Q: What are the target and the starting design?

A: The target is a cation transporter from Corallococcus, possibly just one domain of it: MMLPHLEVIHGTVEGIDPGVSNTPTIQLAPREGATLAVTATAEQVEQAAHLREVSAMVVMGPTPRLVWIREQGADVPVPSAEERDAHALRKWSELLRRLAQ

The starting design is a 74-residue minibinder: MEEEEMWYAIWELWDLMIALLEKLEKKGNKERASKVFNEFIDYLRALAKGEIDIEELEEKVKEIIEEALEEEEE

Predicted structure:
Amino acid sequence: MMLPHLEVIHGTVEGIDPGVSNTPTIQLAPREGATLAVTATAEQVEQAAHLREVSAMVVMGPTPRLVWIREQGADVPVPSAEERDAHALRKWSELLRRLAQ
Amino acid sequence: MEEEEMWYAIWELWDLMIALLEKLEKKGNKERASKVFNEFIDYLRALAKGEIDIEELEEKVKEIIEEALEEEEE
Repeated sequence: MMLPHLEVIHGTVEGIDPGVSNTPTIQLAPREGATLAVTATAEQVEQAAHLREVSAMVVMGPTPRLVWIREQGADVPVPSAEERDAHALRKWSELLRRLAQ
Repeated sequence: MEEEEMWYAIWELWDLMIALLEKLEKKGNKERASKVFNEFIDYLRALAKGEIDIEELEEKVKEIIEEALEEEEE
């Protein structure tokens, strides 16, 4: 069972592929780690062509998929496990419990 | 609206959708799981473009989950 996970990547756009006959992709180079090929919409690829230092939210999996990309600016918070537990339990705990059954 | 609260909400909604995916895949409903997850990705992209706001995303996620849970009860 392979579940996707969500990451926020801070890095640079090193290349684009508009994907005329295949899925458009963006080559992201994180500040640390290996360059990643991320599939995107054609509109997102056009947007990325004008960016250098970026923040991107990516659904990680066998084929990484771009949710959004923007010029790097204010930090995008990634909550600690403790912070997420506190918020989720107060707002979504009933749905989470039903989903676990 | 504070942007930080919106990001926290996105992560919480992600956790809900992952729980739904796991439930659907355990029951062999892989086609349904793929469909609802692709729909969720489309809504996340719409949020990023400003086409919907976080409250609209929260309502949609709740609808997706409640519909899936209702089908499980039948």

No binding was measured; every structure and outcome here is a computer prediction.

Q: How does the binder sit?

A: Its first helix lies across the target's strands around L6 and M57, the loop around P77 and the helix bearing R84, W92 and L99. Its second helix meets target V59, V67 and W68, and its third reaches W92, R98 and L99. Each step alters the incumbent, the best design so far, and is compared with it. Substitutions always refer to binder residues.

Q: What does W7→N do in the first helix?

A: Computed binding goes up, and this becomes the incumbent. The tryptophan rested against target M57, W68, V76 and P77, which asparagine only grazes. Binder W11 now reaches M57 and binder E12 hydrogen-bonds to target H87, so removing bulk may let the helix settle better.

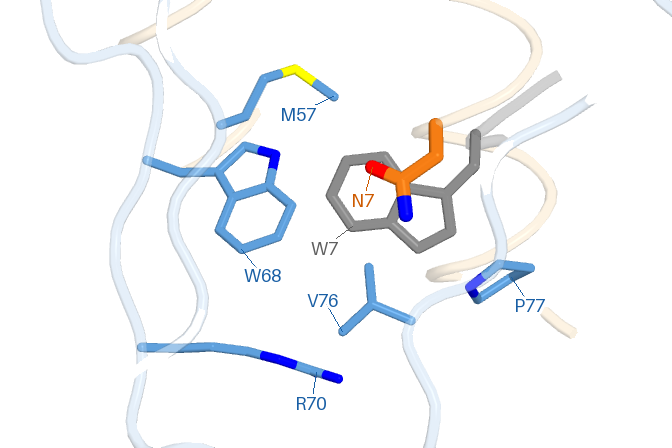
W7→N near target M57, W68, V76 and P77, with the old side chain gray, the new one orange and target residues blue. Here and below, any dashes link polar atoms that lie close in one sampled model; the discussion ignores those that don't recur across predictions.

Q: And L69→E, in the third helix?

A: It is predicted to be harmless but no help, so the incumbent stays. Leucine's contact with target R98 and L99 gives way to a salt bridge with R98, apparently an even trade.

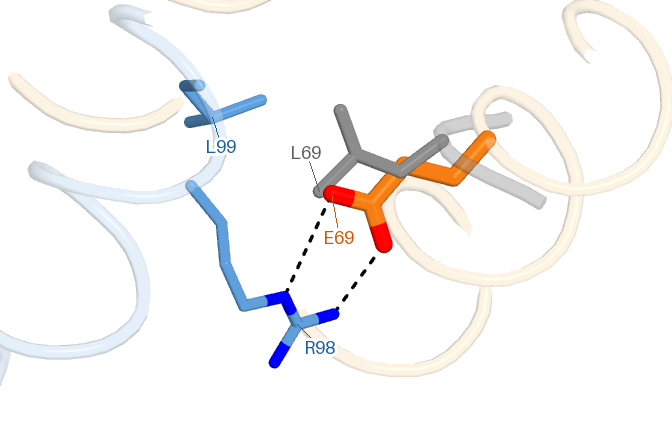
L69→E beside target R98 and L99.

Q: What about E4→R, near the binder's N-terminus?

A: The modelled interaction gets much stronger, and the substitution is kept. Arginine touches target P77 as glutamate did, while binder E3 gains P77, M6 gains W68 and N7 hydrogen-bonds to the P77 backbone. A positive charge may suit the neighborhood of target E83, though no salt bridge forms at this step.

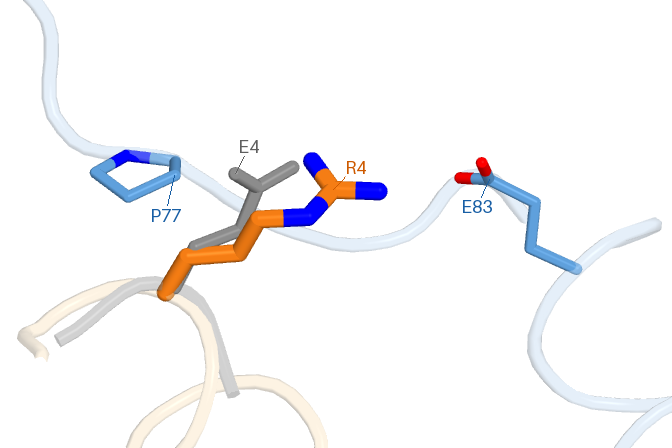
E4→R with target P77 and E83.

Q: How does L20→I fare?

A: Computed binding goes down sharply. Both isomers touch target L99, though binder L21 loses target P4. Isoleucine branches closer to the backbone and may fit the helix less well, but the contacts hardly explain so large a drop.

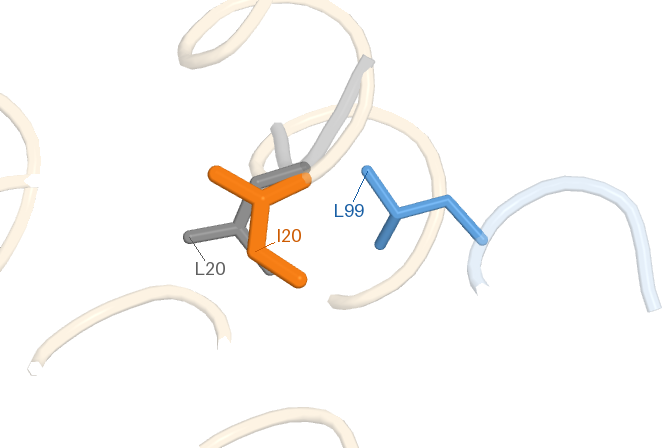
L20→I next to target L99.

Q: What happens with W11→M?

A: It is predicted to be very harmful. Tryptophan spans target L6, V8 and M57 on the strands as well as V78, P79 and R84. Methionine keeps only the latter group, suggesting that it takes a broad ring to bridge the two surfaces.

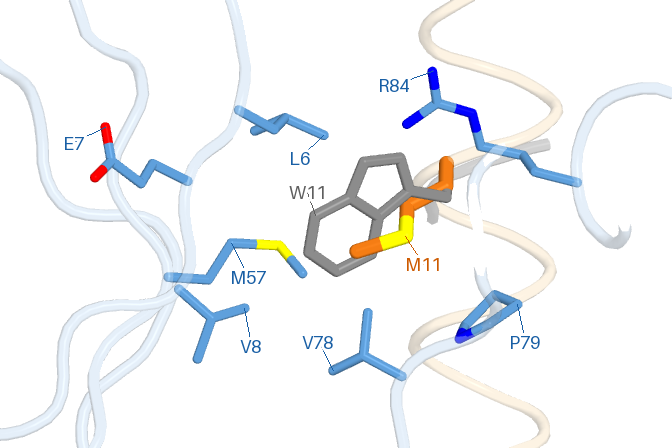
W11→M among target L6, V8, M57, V78, P79 and R84.

Q: And L16→R, midway along that helix?

A: The modelled interaction gets far weaker. Leucine nestles against target W92 and L96, whereas arginine loses W92 and brings a charge to a hydrophobic patch, which is probably costly.

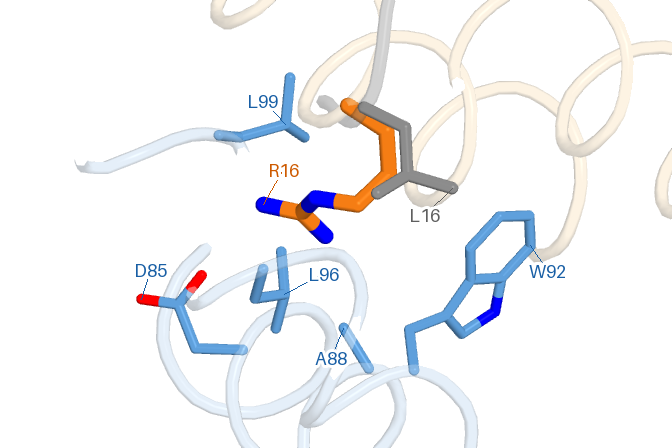
L16→R facing target W92 and L96.

Q: What does N7→L give?

A: Computed binding goes down. In the incumbent, asparagine touches target M57 and hydrogen-bonds to W68 and the P77 backbone. Leucine lies along P77, V78 and P79 but cannot make those bonds. Taken with the original tryptophan, this suggests a preference for something small and polar.

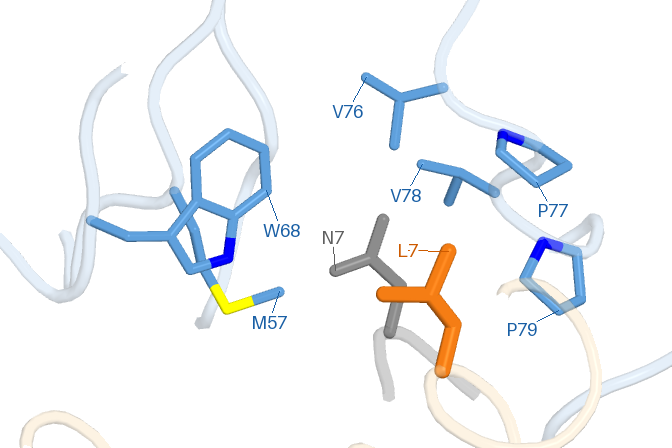
N7→L near target M57, W68 and P77 to P79.

Q: How about L16→M?

A: The prediction is that it does great harm. Methionine holds on to target W92 but trades L96 for L95. Being hydrophobic seems insufficient here, and leucine's shape may matter too.

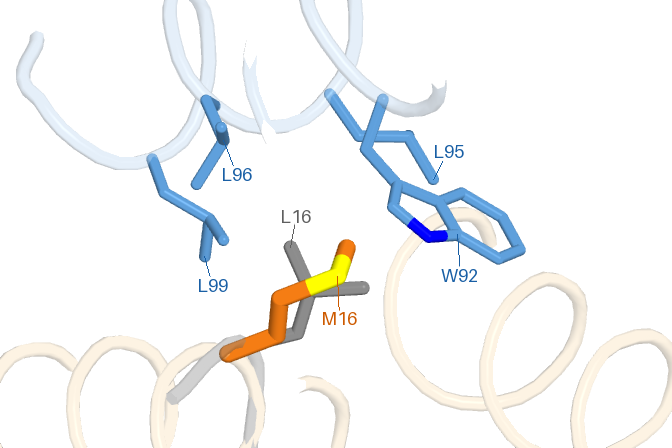
L16→M with target W92, L95 and L96.

Q: What follows from K23→T, late in the first helix?

A: The modelled interaction gets weaker. Lysine's long chain lies against target L99, and threonine replaces that with a hydrogen bond to the L99 backbone. The bond apparently does not repay the lost nonpolar contact.

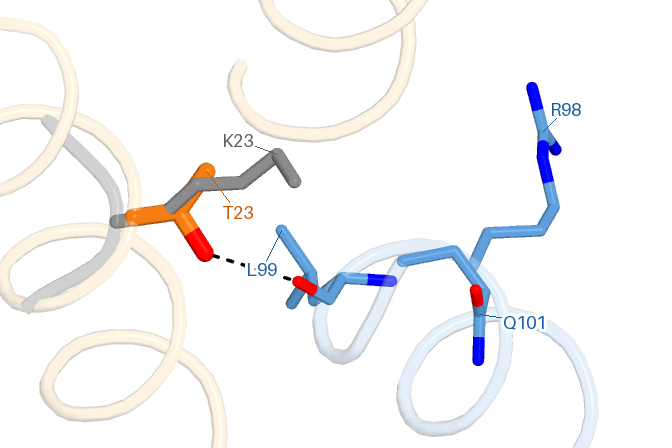
K23→T by target R98, L99 and Q101.

Q: And the pair L16→F + I65→V?

A: Computed binding goes down steeply. Phenylalanine still meets target W92 and L96, and valine, in the third helix, still meets L99. The ring might crowd its site or the valine underfill its own, but the contacts settle neither, and blame cannot be assigned.

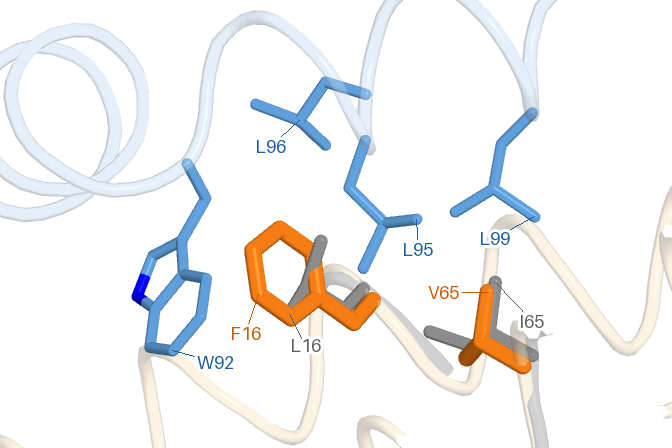
L16→F + I65→V against target W92, L95, L96 and L99.

Q: What does W14→F do?

A: The modelled interaction is about unchanged, and the incumbent keeps its tryptophan. Phenylalanine covers the same target residues, P4, H5, L6 and V59, so the smaller aromatic ring seems sufficient.

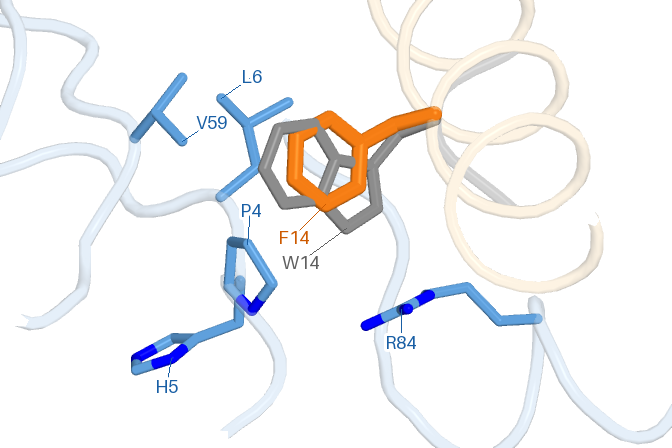
W14→F over target P4, H5, L6 and V59.

Q: What about K49→R, in the second helix?

A: This is predicted to be harmful. Lysine forms a salt bridge with target E43, which arginine only brushes. The charge is the same, so the geometry of the pairing is the likely difference.

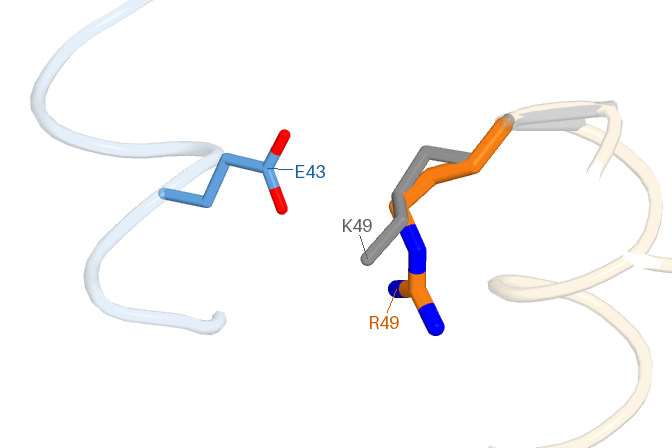
K49→R opposite target E43.

Q: How does M6→I + K23→Q turn out?

A: Computed binding goes down a long way. Methionine leaned on target W68, while isoleucine finds no lasting partner. Glutamine preserves the contact with target L99 but lacks lysine's charge. Either substitution could be responsible.

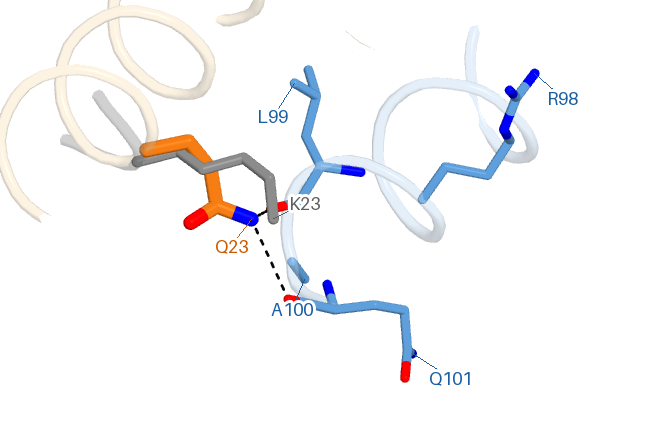
K23→Q, one of the pair, near target R98, L99 and Q101.

Q: And Y8→L + D15→I?

A: The pair is predicted to be helpful and becomes the incumbent. Tyrosine touched target V78, P79 and E83, hydrogen-bonding to the last; leucine sits against P79, R84 and H87. Isoleucine replaces aspartate's salt bridge to R84 with nonpolar contact. Binder R4 gains P79 and a salt bridge to E83, while M6 and N7 let go of W68. Hydrophobic cover around R84 may be the benefit, but neither substitution can be credited alone.

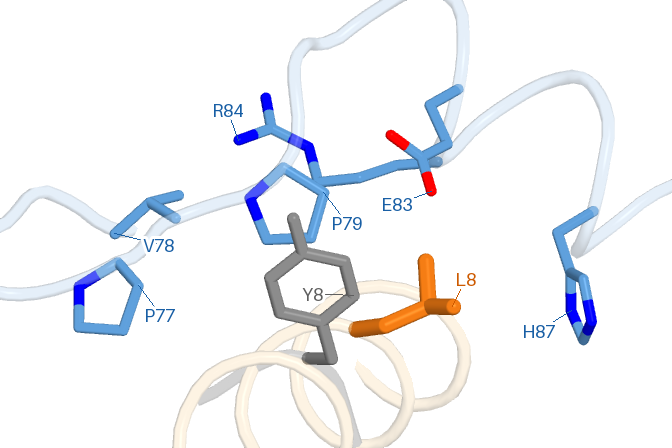
Y8→L, one of the pair, among target V78, P79, E83, R84 and H87.

Q: What comes of W11→Q?

A: The modelled interaction gets much weaker. Glutamine retains target R84 but gives up L6, M57 and V78. Like methionine, it fails to reach the strands, again pointing to a need for the large ring.

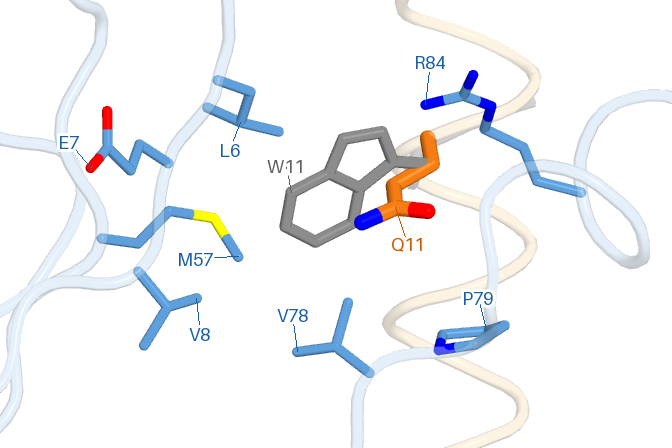
W11→Q with target L6, M57, V78 and R84.

Q: What about L44→F, in the second helix?

A: Computed binding goes down heavily. Leucine sits snugly on target V67, which phenylalanine scarcely reaches despite its size. Binder I15, L21 and E25 also lose contacts, so the ring may shift how the whole binder sits.

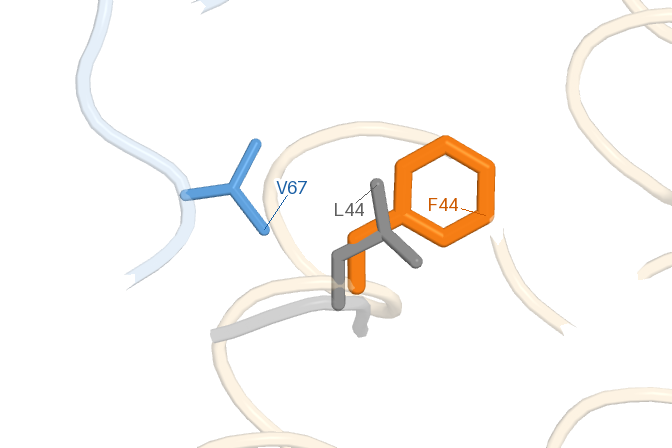
L44→F beside target V67.

Q: And L44→R?

A: It is predicted to be very harmful. No reliable bound arrangement emerges, so the new contacts cannot be read. A long, charged side chain plausibly fits poorly where leucine met the nonpolar target V67.

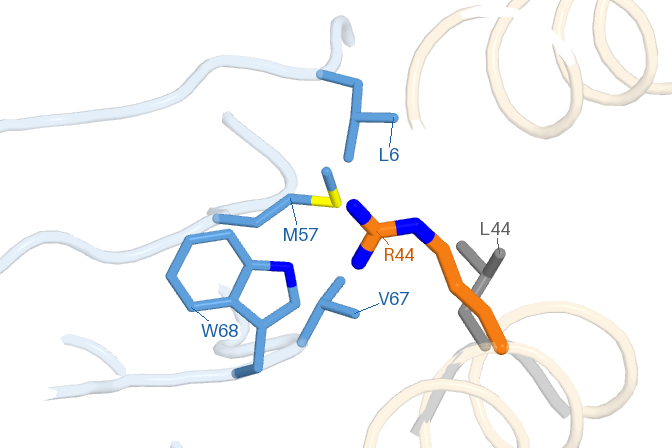
L44→R laid onto the incumbent's pose, near target L6, M57, V67 and W68.

Q: What is the effect of E3→K + R4→M?

A: The modelled interaction gets far weaker. Lysine puts a positive charge beside target R70, where glutamate made a salt bridge. Methionine keeps target P77 and P79 but loses arginine's bridge to E83. Both changes spoil charge pairing, a likely cause, though their shares are unknown.

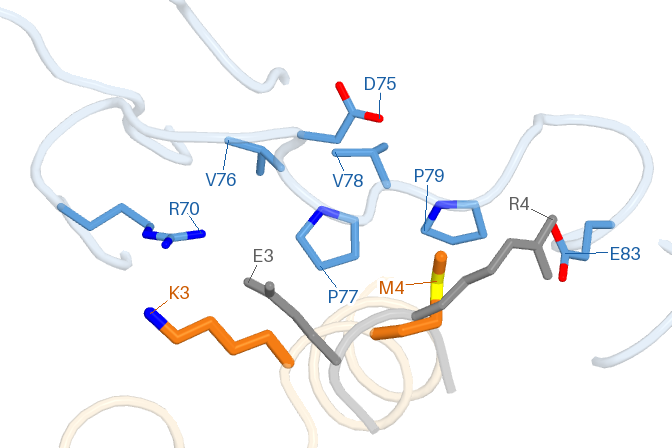
E3→K + R4→M near target R70, P77, P79 and E83.

Q: And L8→E + K23→V?

A: Computed binding goes down greatly. Glutamate keeps target P79 but loses R84 and H87, and binder R4's bridge to E83 disappears, perhaps because the new acid sits near E83. Valine still touches target L99 but lacks lysine's hydrogen bond to the Q101 backbone. The two effects cannot be separated.

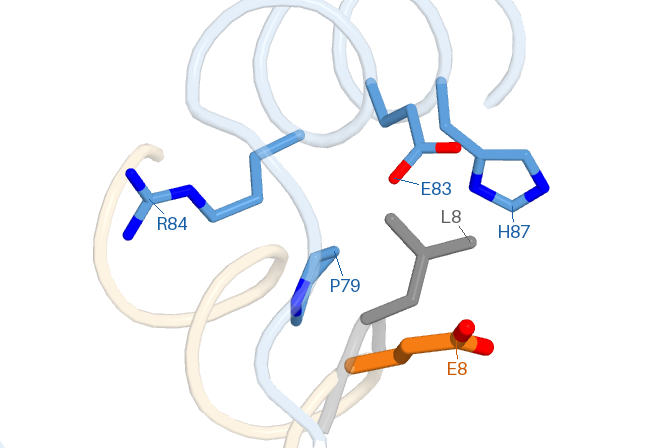
L8→E, one of the pair, by target P79, E83, R84 and H87.

Q: Which design comes out best?

A: The one carrying E4→R + W7→N + Y8→L + D15→I. Its predicted binding is far stronger than the starting design's, and its interface is modelled with confidence.

Its sequence is: MEEREMNLAIWELWILMIALLEKLEKKGNKERASKVFNEFIDYLRALAKGEIDIEELEEKVKEIIEEALEEEEE

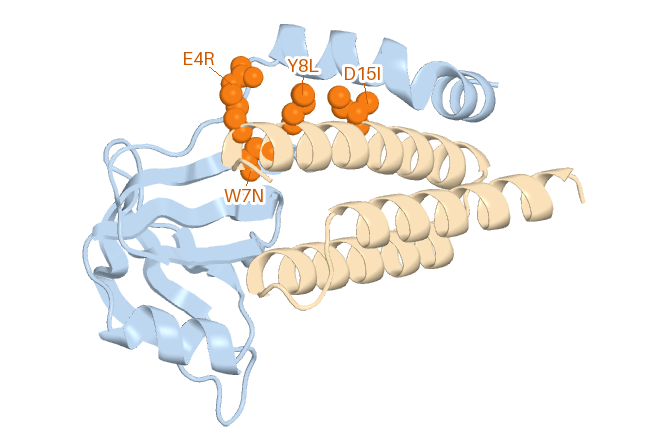
The final complex, with the target pale blue, the binder pale orange and side chains that differ from the start as orange spheres.

Q: What does this target want from a binder?

A: The predictions favor a closely fitted hydrophobic center. That means tryptophan at binder position 11, bridging target L6 and M57 to V78 and R84, and an aromatic ring at 14 over P4 to L6. Leucine is preferred at 16 against W92 and L96, at 20 against L99 and at 44 against V67. Leucine at 8 and isoleucine at 15 are favored as a pair around R84.

Toward the edges, the predictions favor a small polar residue at binder position 7 beside the target's P77 backbone, arginine at 4 near E83, lysine at 49 for E43 and lysine at 23 along L99. An acid at 3 complements R70, though it was changed only in a pair. Position 69 accepts leucine or glutamate.

They argue against shrinking position 11, putting charge at 16 or 44, and assuming that similar side chains are interchangeable: L20→I, L16→M and K49→R all lower computed binding.